# Tuning a nanobody against barstar

The target was barstar (barnase inhibitor) from Phyllobacterium: MNDYQRTALIDCTGIYTIEEFFQRYLDSTNPRFPANFGRNLDALWDAIEGGGPGCPVDFDHLHFINLQQFVDELGGPDSPWYQALRRVAGDATEVKLTLSLGGTS

The starting binder was a 117-residue nanobody: QVQLQESGGGLVQPGGSLRLSCAASGSISKYITVGWYRQAPGKQREPVAISGIFSSASYAEPVKGRFTISRDNAQNKVYLQMNSLKPEDTAVYYCWLYDLSRRVESWGQGTQVTVSS

The site centered on the target's glycine-rich stretch, Gly50 to Gly52, followed by Pro53, Cys55 and Val57. Around it lay Phe33, Asn36, the basic Arg6 and Arg32, and the acidic Asp46, Glu49, Asp60 and Glu94. Numbering runs sequentially along each chain, not by an antibody scheme.

Every structure and binding effect here was computed, not measured. Each trial changed the incumbent, the best design up to that point.

## Trial 1: L100R

With L100R applied, predicted binding went down. In CDR3, Leu100 had packed against the target's Glu49, Gly50 and Glu94, whereas arginine kept only Glu94. The binder's Arg103 also traded its hydrogen bond to Glu94's backbone for a salt bridge with Asp60. Despite the acidic neighbors, compact packing apparently suited position 100 better than charge.

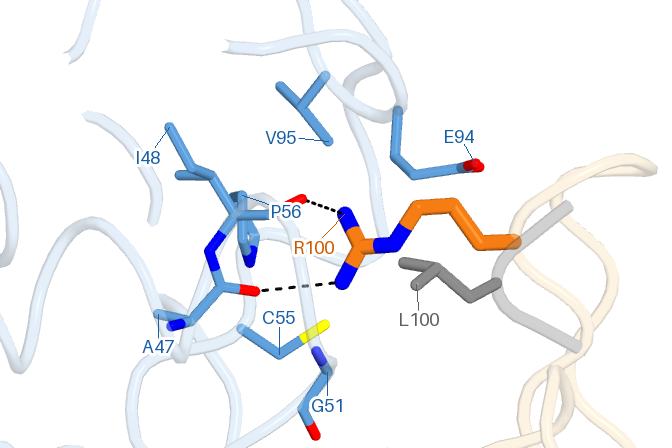
L100R near the target's Gly51, Cys55 and Glu94, with the old side chain gray, the new one orange and target residues blue. Only one of the repeated predictions is pictured each time, with dashes for its possible hydrogen bonds; some don't hold up in repeat predictions, and the text doesn't count them.

## Trial 2: R102Y

R102Y had essentially no effect on predicted binding. Neither side chain at this CDR3 position made steady contact with the target, which probably explains the indifference. The incumbent stayed.

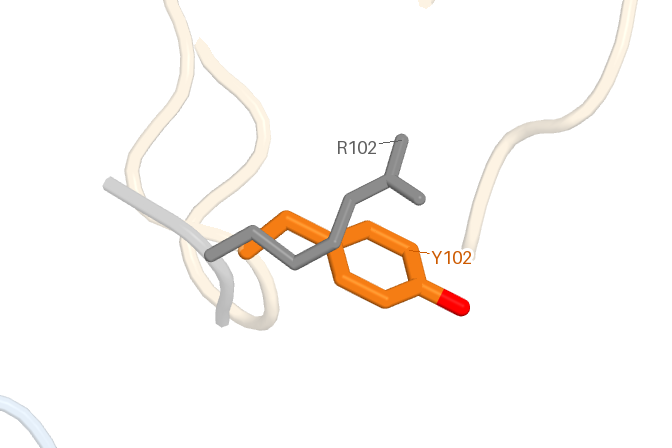
R102Y, with no target residue close enough to draw.

## Trial 3: F54A and S101R

Where F54A and S101R were made together, computed affinity fell sharply, and no reliable pose emerged. Phe54 in CDR2 had rested on the target's Asp46, Glu49 and Gly50, while Ser101 in CDR3 only grazed Glu94. Losing the ring was a plausible cause, but the pair could not be separated.

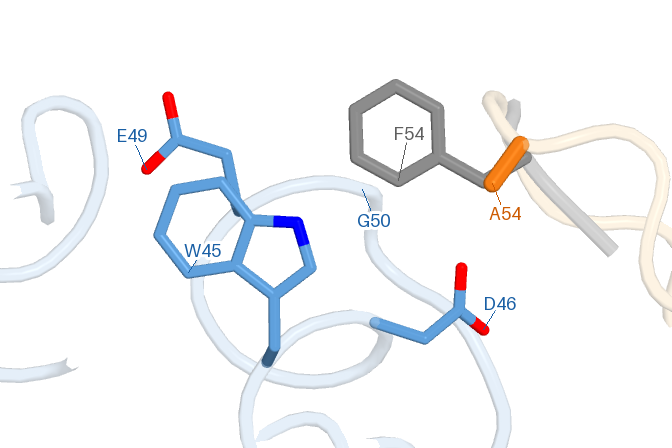
F54A beside the target's Trp45, Asp46, Glu49 and Gly50.

## Trial 4: F54N

In simulations, the F54N variant was predicted to bind far less favorably than the incumbent and had no dependable pose. This time the ring was replaced alone. Small, polar asparagine probably could not reproduce its broad cover over the target's Asp46, Glu49 and Gly50.

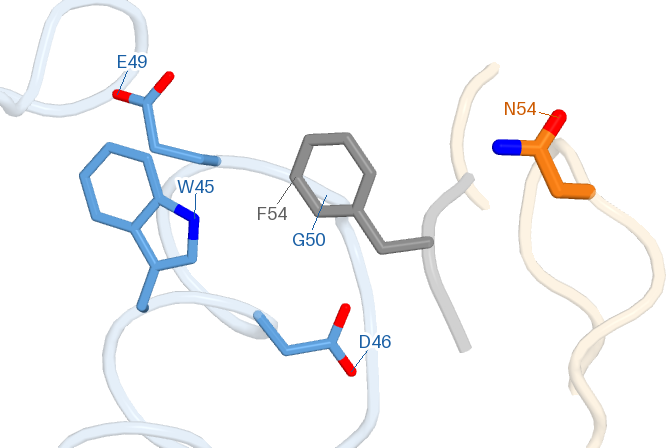
F54N laid onto the earlier pose, beside the target's Asp46, Glu49 and Gly50.

## Trial 5: R103W

With R103W applied, predicted binding dropped steeply, leaving the pose uncertain. Arg103 in CDR3 had packed against the target's Asp60 and hydrogen-bonded to Glu94's backbone, though it also sat near the like-charged Arg6. Tryptophan removed that possible repulsion, but likely lacked the flexible reach and positive charge that suit two acidic partners.

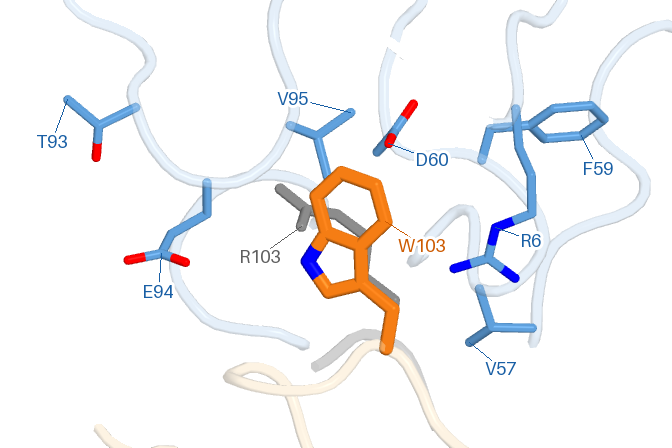
R103W laid onto the earlier pose, near the target's Arg6, Asp60 and Glu94.

## Trial 6: G52A and S101P

G52A and S101P together improved predicted binding, and both were carried forward. The binder's Ala52 in CDR2 brushed the target's Gly50 and Gly51 as before, and now Gly52 too. Pro101, like serine, only grazed Glu94, and the binder's Ile53 lost its backbone hydrogen bond to Gly50.

These contacts hardly explain the gain. Both changes restrict backbone motion and may have steadied their loops, but neither can take the credit alone.

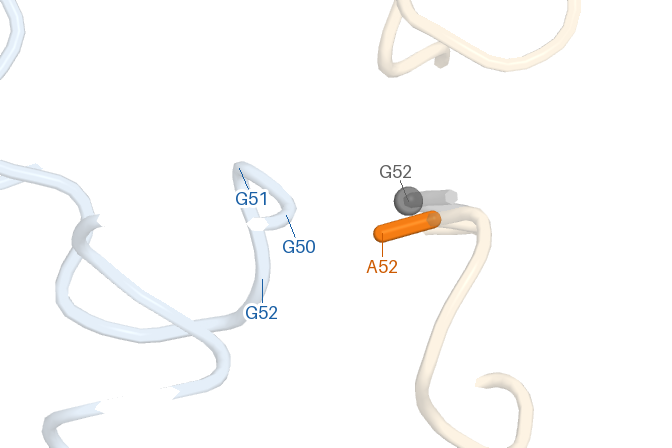
The binder's G52A beside the target's Gly50, Gly51 and Gly52.

## Trial 7: F54L and S58R

Where F54L and S58R were made, modelled affinity plunged, with no convincing pose. In the incumbent, these CDR2 positions touched the target's Glu49 and Gly50 through Phe54, and Asn36 through Ser58. Leucine lacks a flat aromatic face and arginine might crowd Asn36, so either could have been responsible.

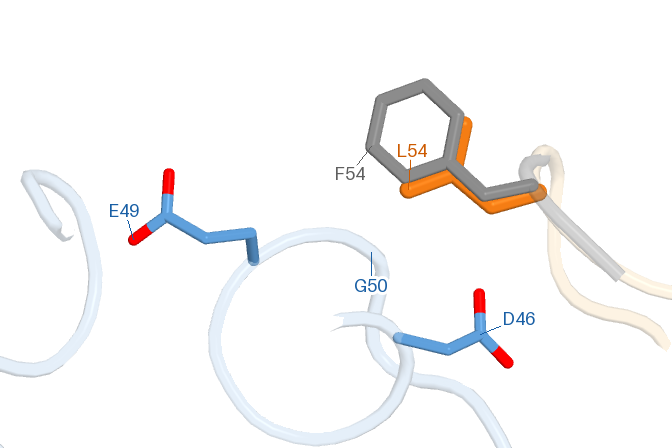
F54L beside the target's Asp46, Glu49 and Gly50.

## Trial 8: I50L and E105P

Simulated against the target, the I50L and E105P variant was predicted to bind far less favorably, and its placement was unreliable. Ile50 in CDR2 had packed against the target's Phe33 and Pro53. Glu105 in CDR3 had formed a salt bridge with Arg32 and touched Val57. Proline cannot make that bridge and leucine branches differently, but their individual costs remained unknown.

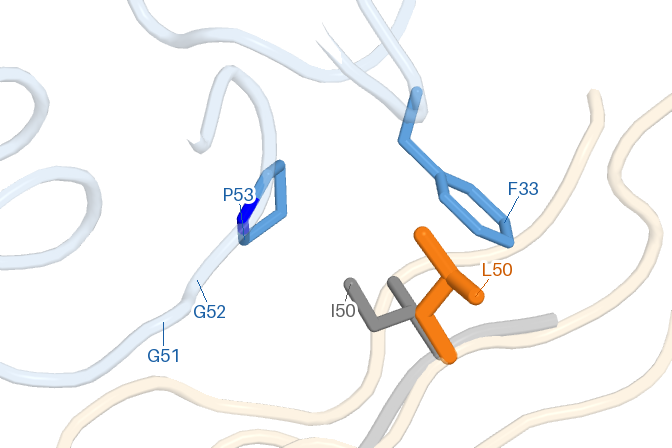
I50L laid onto the earlier pose, near the target's Phe33, Gly52 and Pro53.

## Trial 9: S58A

With S58A applied, predicted binding went up, giving a new incumbent. Alanine packed against the target's Asn36 just as serine had, so the contacts do not explain the improvement. Perhaps shedding a hydroxyl with no hydrogen bond to the target made this spot cheaper to bury.

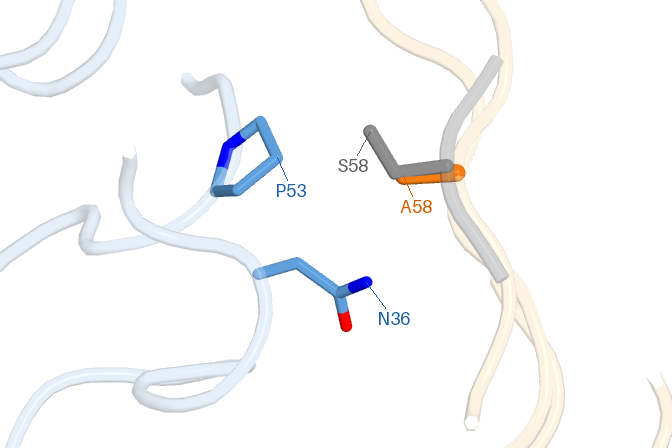
S58A near the target's Asn36 and Pro53.

## Trial 10: A57P

A57P strengthened predicted binding and was kept. Neither alanine nor proline at this CDR2 position touched the target consistently. The benefit was presumably indirect, perhaps from stiffening the backbone just before the binder's Ala58 and Tyr59, which both met the target's Asn36.

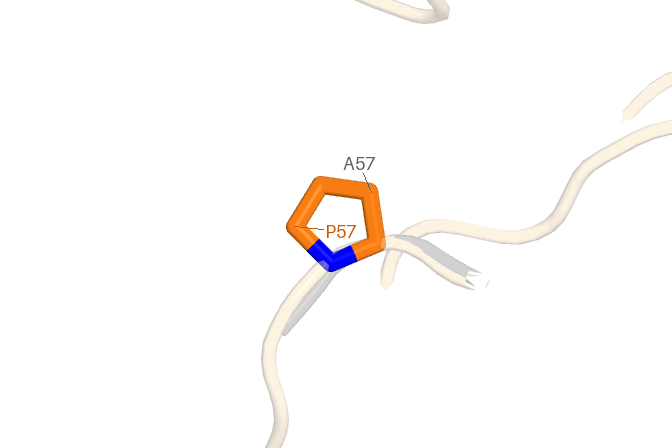
A57P, with no target residue near enough to show.

## Trial 11: I50K

Where I50K was made, computed affinity collapsed, and no trustworthy pose remained. The binder's Ile50 now lay against the target's Phe33, Gly52 and Pro53. That largely nonpolar patch probably offered lysine's charge nothing to make up for leaving water.

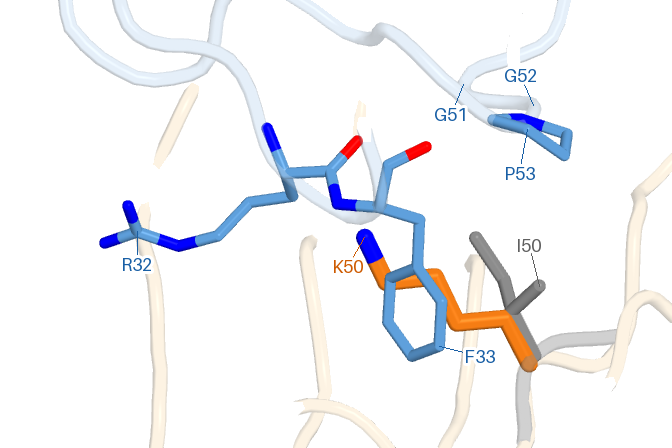
I50K laid onto the earlier pose, near the target's Phe33, Gly52 and Pro53.

## Trial 12: I50V

The I50V variant was predicted to bind less favorably than the incumbent, which stayed. Valine kept contact with the target's Phe33 but lost Gly52 and Pro53. Isoleucine's one extra carbon seemingly spanned the patch, so shape appeared to matter as well as hydrophobicity.

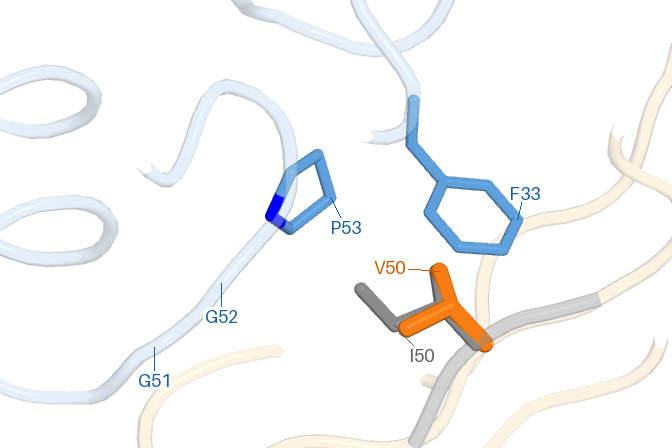
I50V beside the target's Phe33, Gly52 and Pro53.

## Trial 13: R103E

With R103E applied, predicted binding fell a long way, and the pose became doubtful. By now Arg103 formed a salt bridge with the target's Glu94, alongside its backbone hydrogen bond and packing against Asp60. Glutamate likely put a repelling charge between those acids. As with tryptophan, any relief near the target's Arg6 apparently did not compensate.

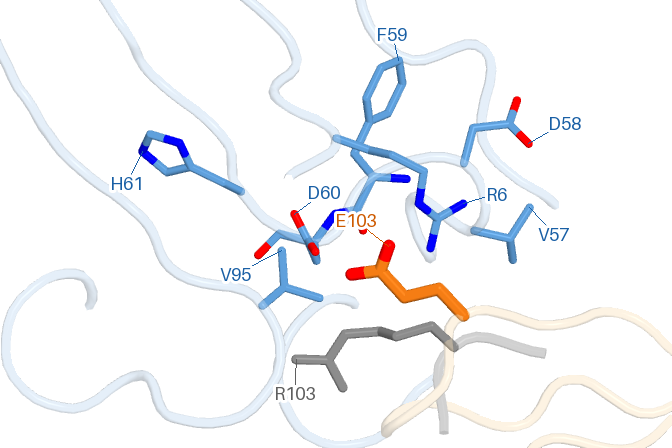
R103E laid onto the earlier pose, near the target's Arg6, Asp58 and Asp60.

## Trial 14: T33L

T33L greatly weakened predicted binding. Thr33 in CDR1 had hydrogen-bonded to the backbone of the target's Gly50 and Gly51, while leucine could only pack against them. The pose shifted, so the binder's Ile50 lost the target's Gly52, and its Ile53 and Phe54 lost Gly50. Glycines leave their backbone accessible, and a small hydroxyl side chain seemed well suited to anchoring there.

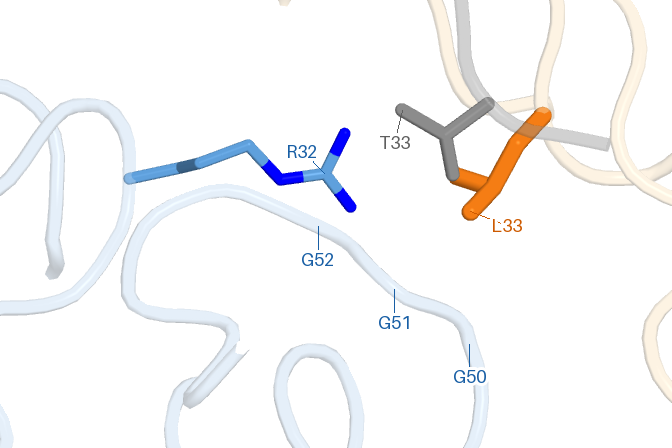
T33L beside the target's Arg32, Gly50, Gly51 and Gly52.

## Trial 15: Y59L and Y98W

Where Y59L and Y98W were made, modelled affinity slipped. Leu59 in CDR2 kept its backbone hydrogen bond to the target's Asn36. Trp98 in CDR3 still packed against Cys55 and Val57 but lost Gly51, and the binder's Thr33 lost its bond to Gly50. The larger ring may have disturbed the fit, though a cost from Leu59 could not be excluded.

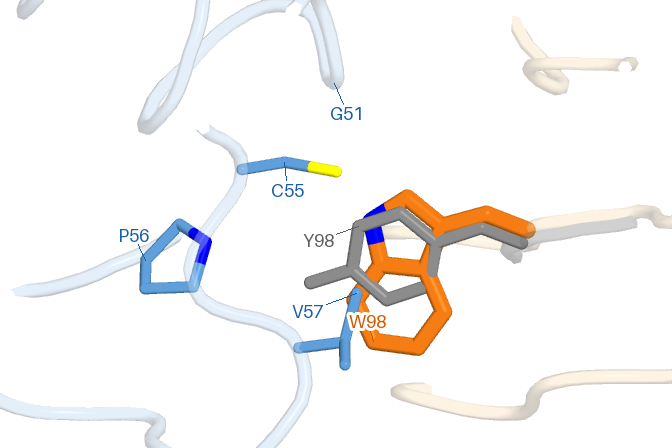
Y98W beside the target's Gly51, Cys55, Pro56 and Val57.

## Trial 16: S55W and Y98I

In simulations, the S55W and Y98I variant was predicted to bind far less favorably, without a credible pose. Ser55 in CDR2 had only skimmed the target's Asp46 and Pro53, while Tyr98 covered Gly51, Cys55 and Val57. Crowding by tryptophan, loss of the tyrosine ring, or both could account for this.

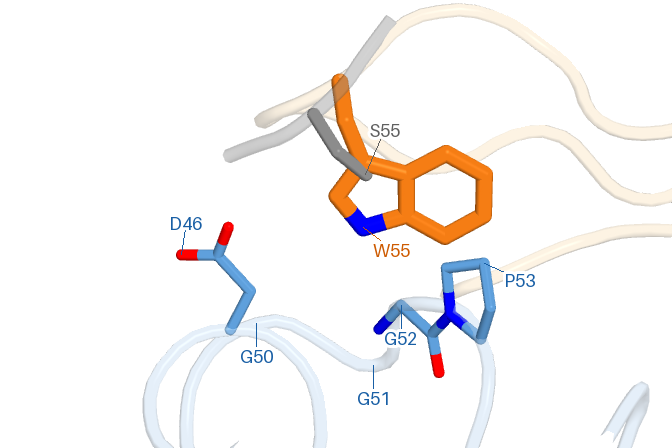
S55W near the target's Asp46, Gly50 and Pro53.

## The final design

The best design came from trial 10 and carried G52A, A57P, S58A and S101P. It was predicted to bind far better than the start, with a confidently modelled interface.

Its sequence was: QVQLQESGGGLVQPGGSLRLSCAASGSISKYITVGWYRQAPGKQREPVAISAIFSSPAYAEPVKGRFTISRDNAQNKVYLQMNSLKPEDTAVYYCWLYDLPRRVESWGQGTQVTVSS

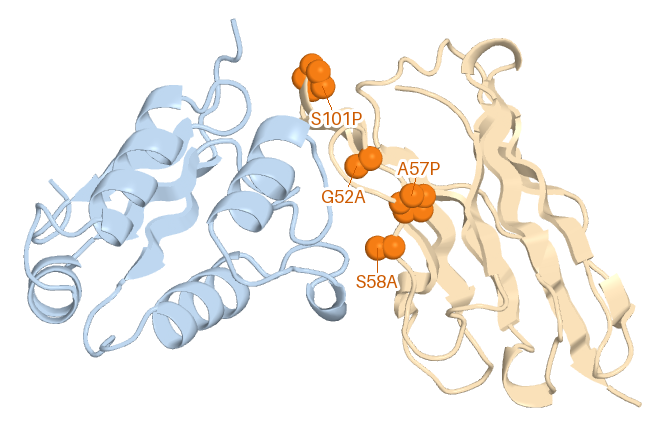
The final complex, with the target pale blue, the binder pale orange and side chains that differ from the start as orange spheres.

## What this target wants

The predictions favored four main anchors on the binder: a small hydrogen-bond donor at Thr33 for the target's glycine backbone, a full-length hydrophobic Ile50 across Phe33 and Pro53, an aromatic Phe54 over Glu49 and Gly50, and a long, positive Arg103 by Asp60 and Glu94. Nonpolar Leu100 was also preferred to arginine.

The binder's Tyr98 packing and Glu105 salt bridge looked worth keeping, though both were changed only in pairs. Its Tyr37, Pro47 and Trp96 met the target's Phe33 but went untested.

The predicted gains came from alanine or proline at the edges of these contacts, at binder positions 57 and 58 and jointly at 52 and 101. The predictions argued against charge or shortening at 50, replacing the hydroxyl with bulk at 33, losing the ring at 54, and giving up the positive charge at 103.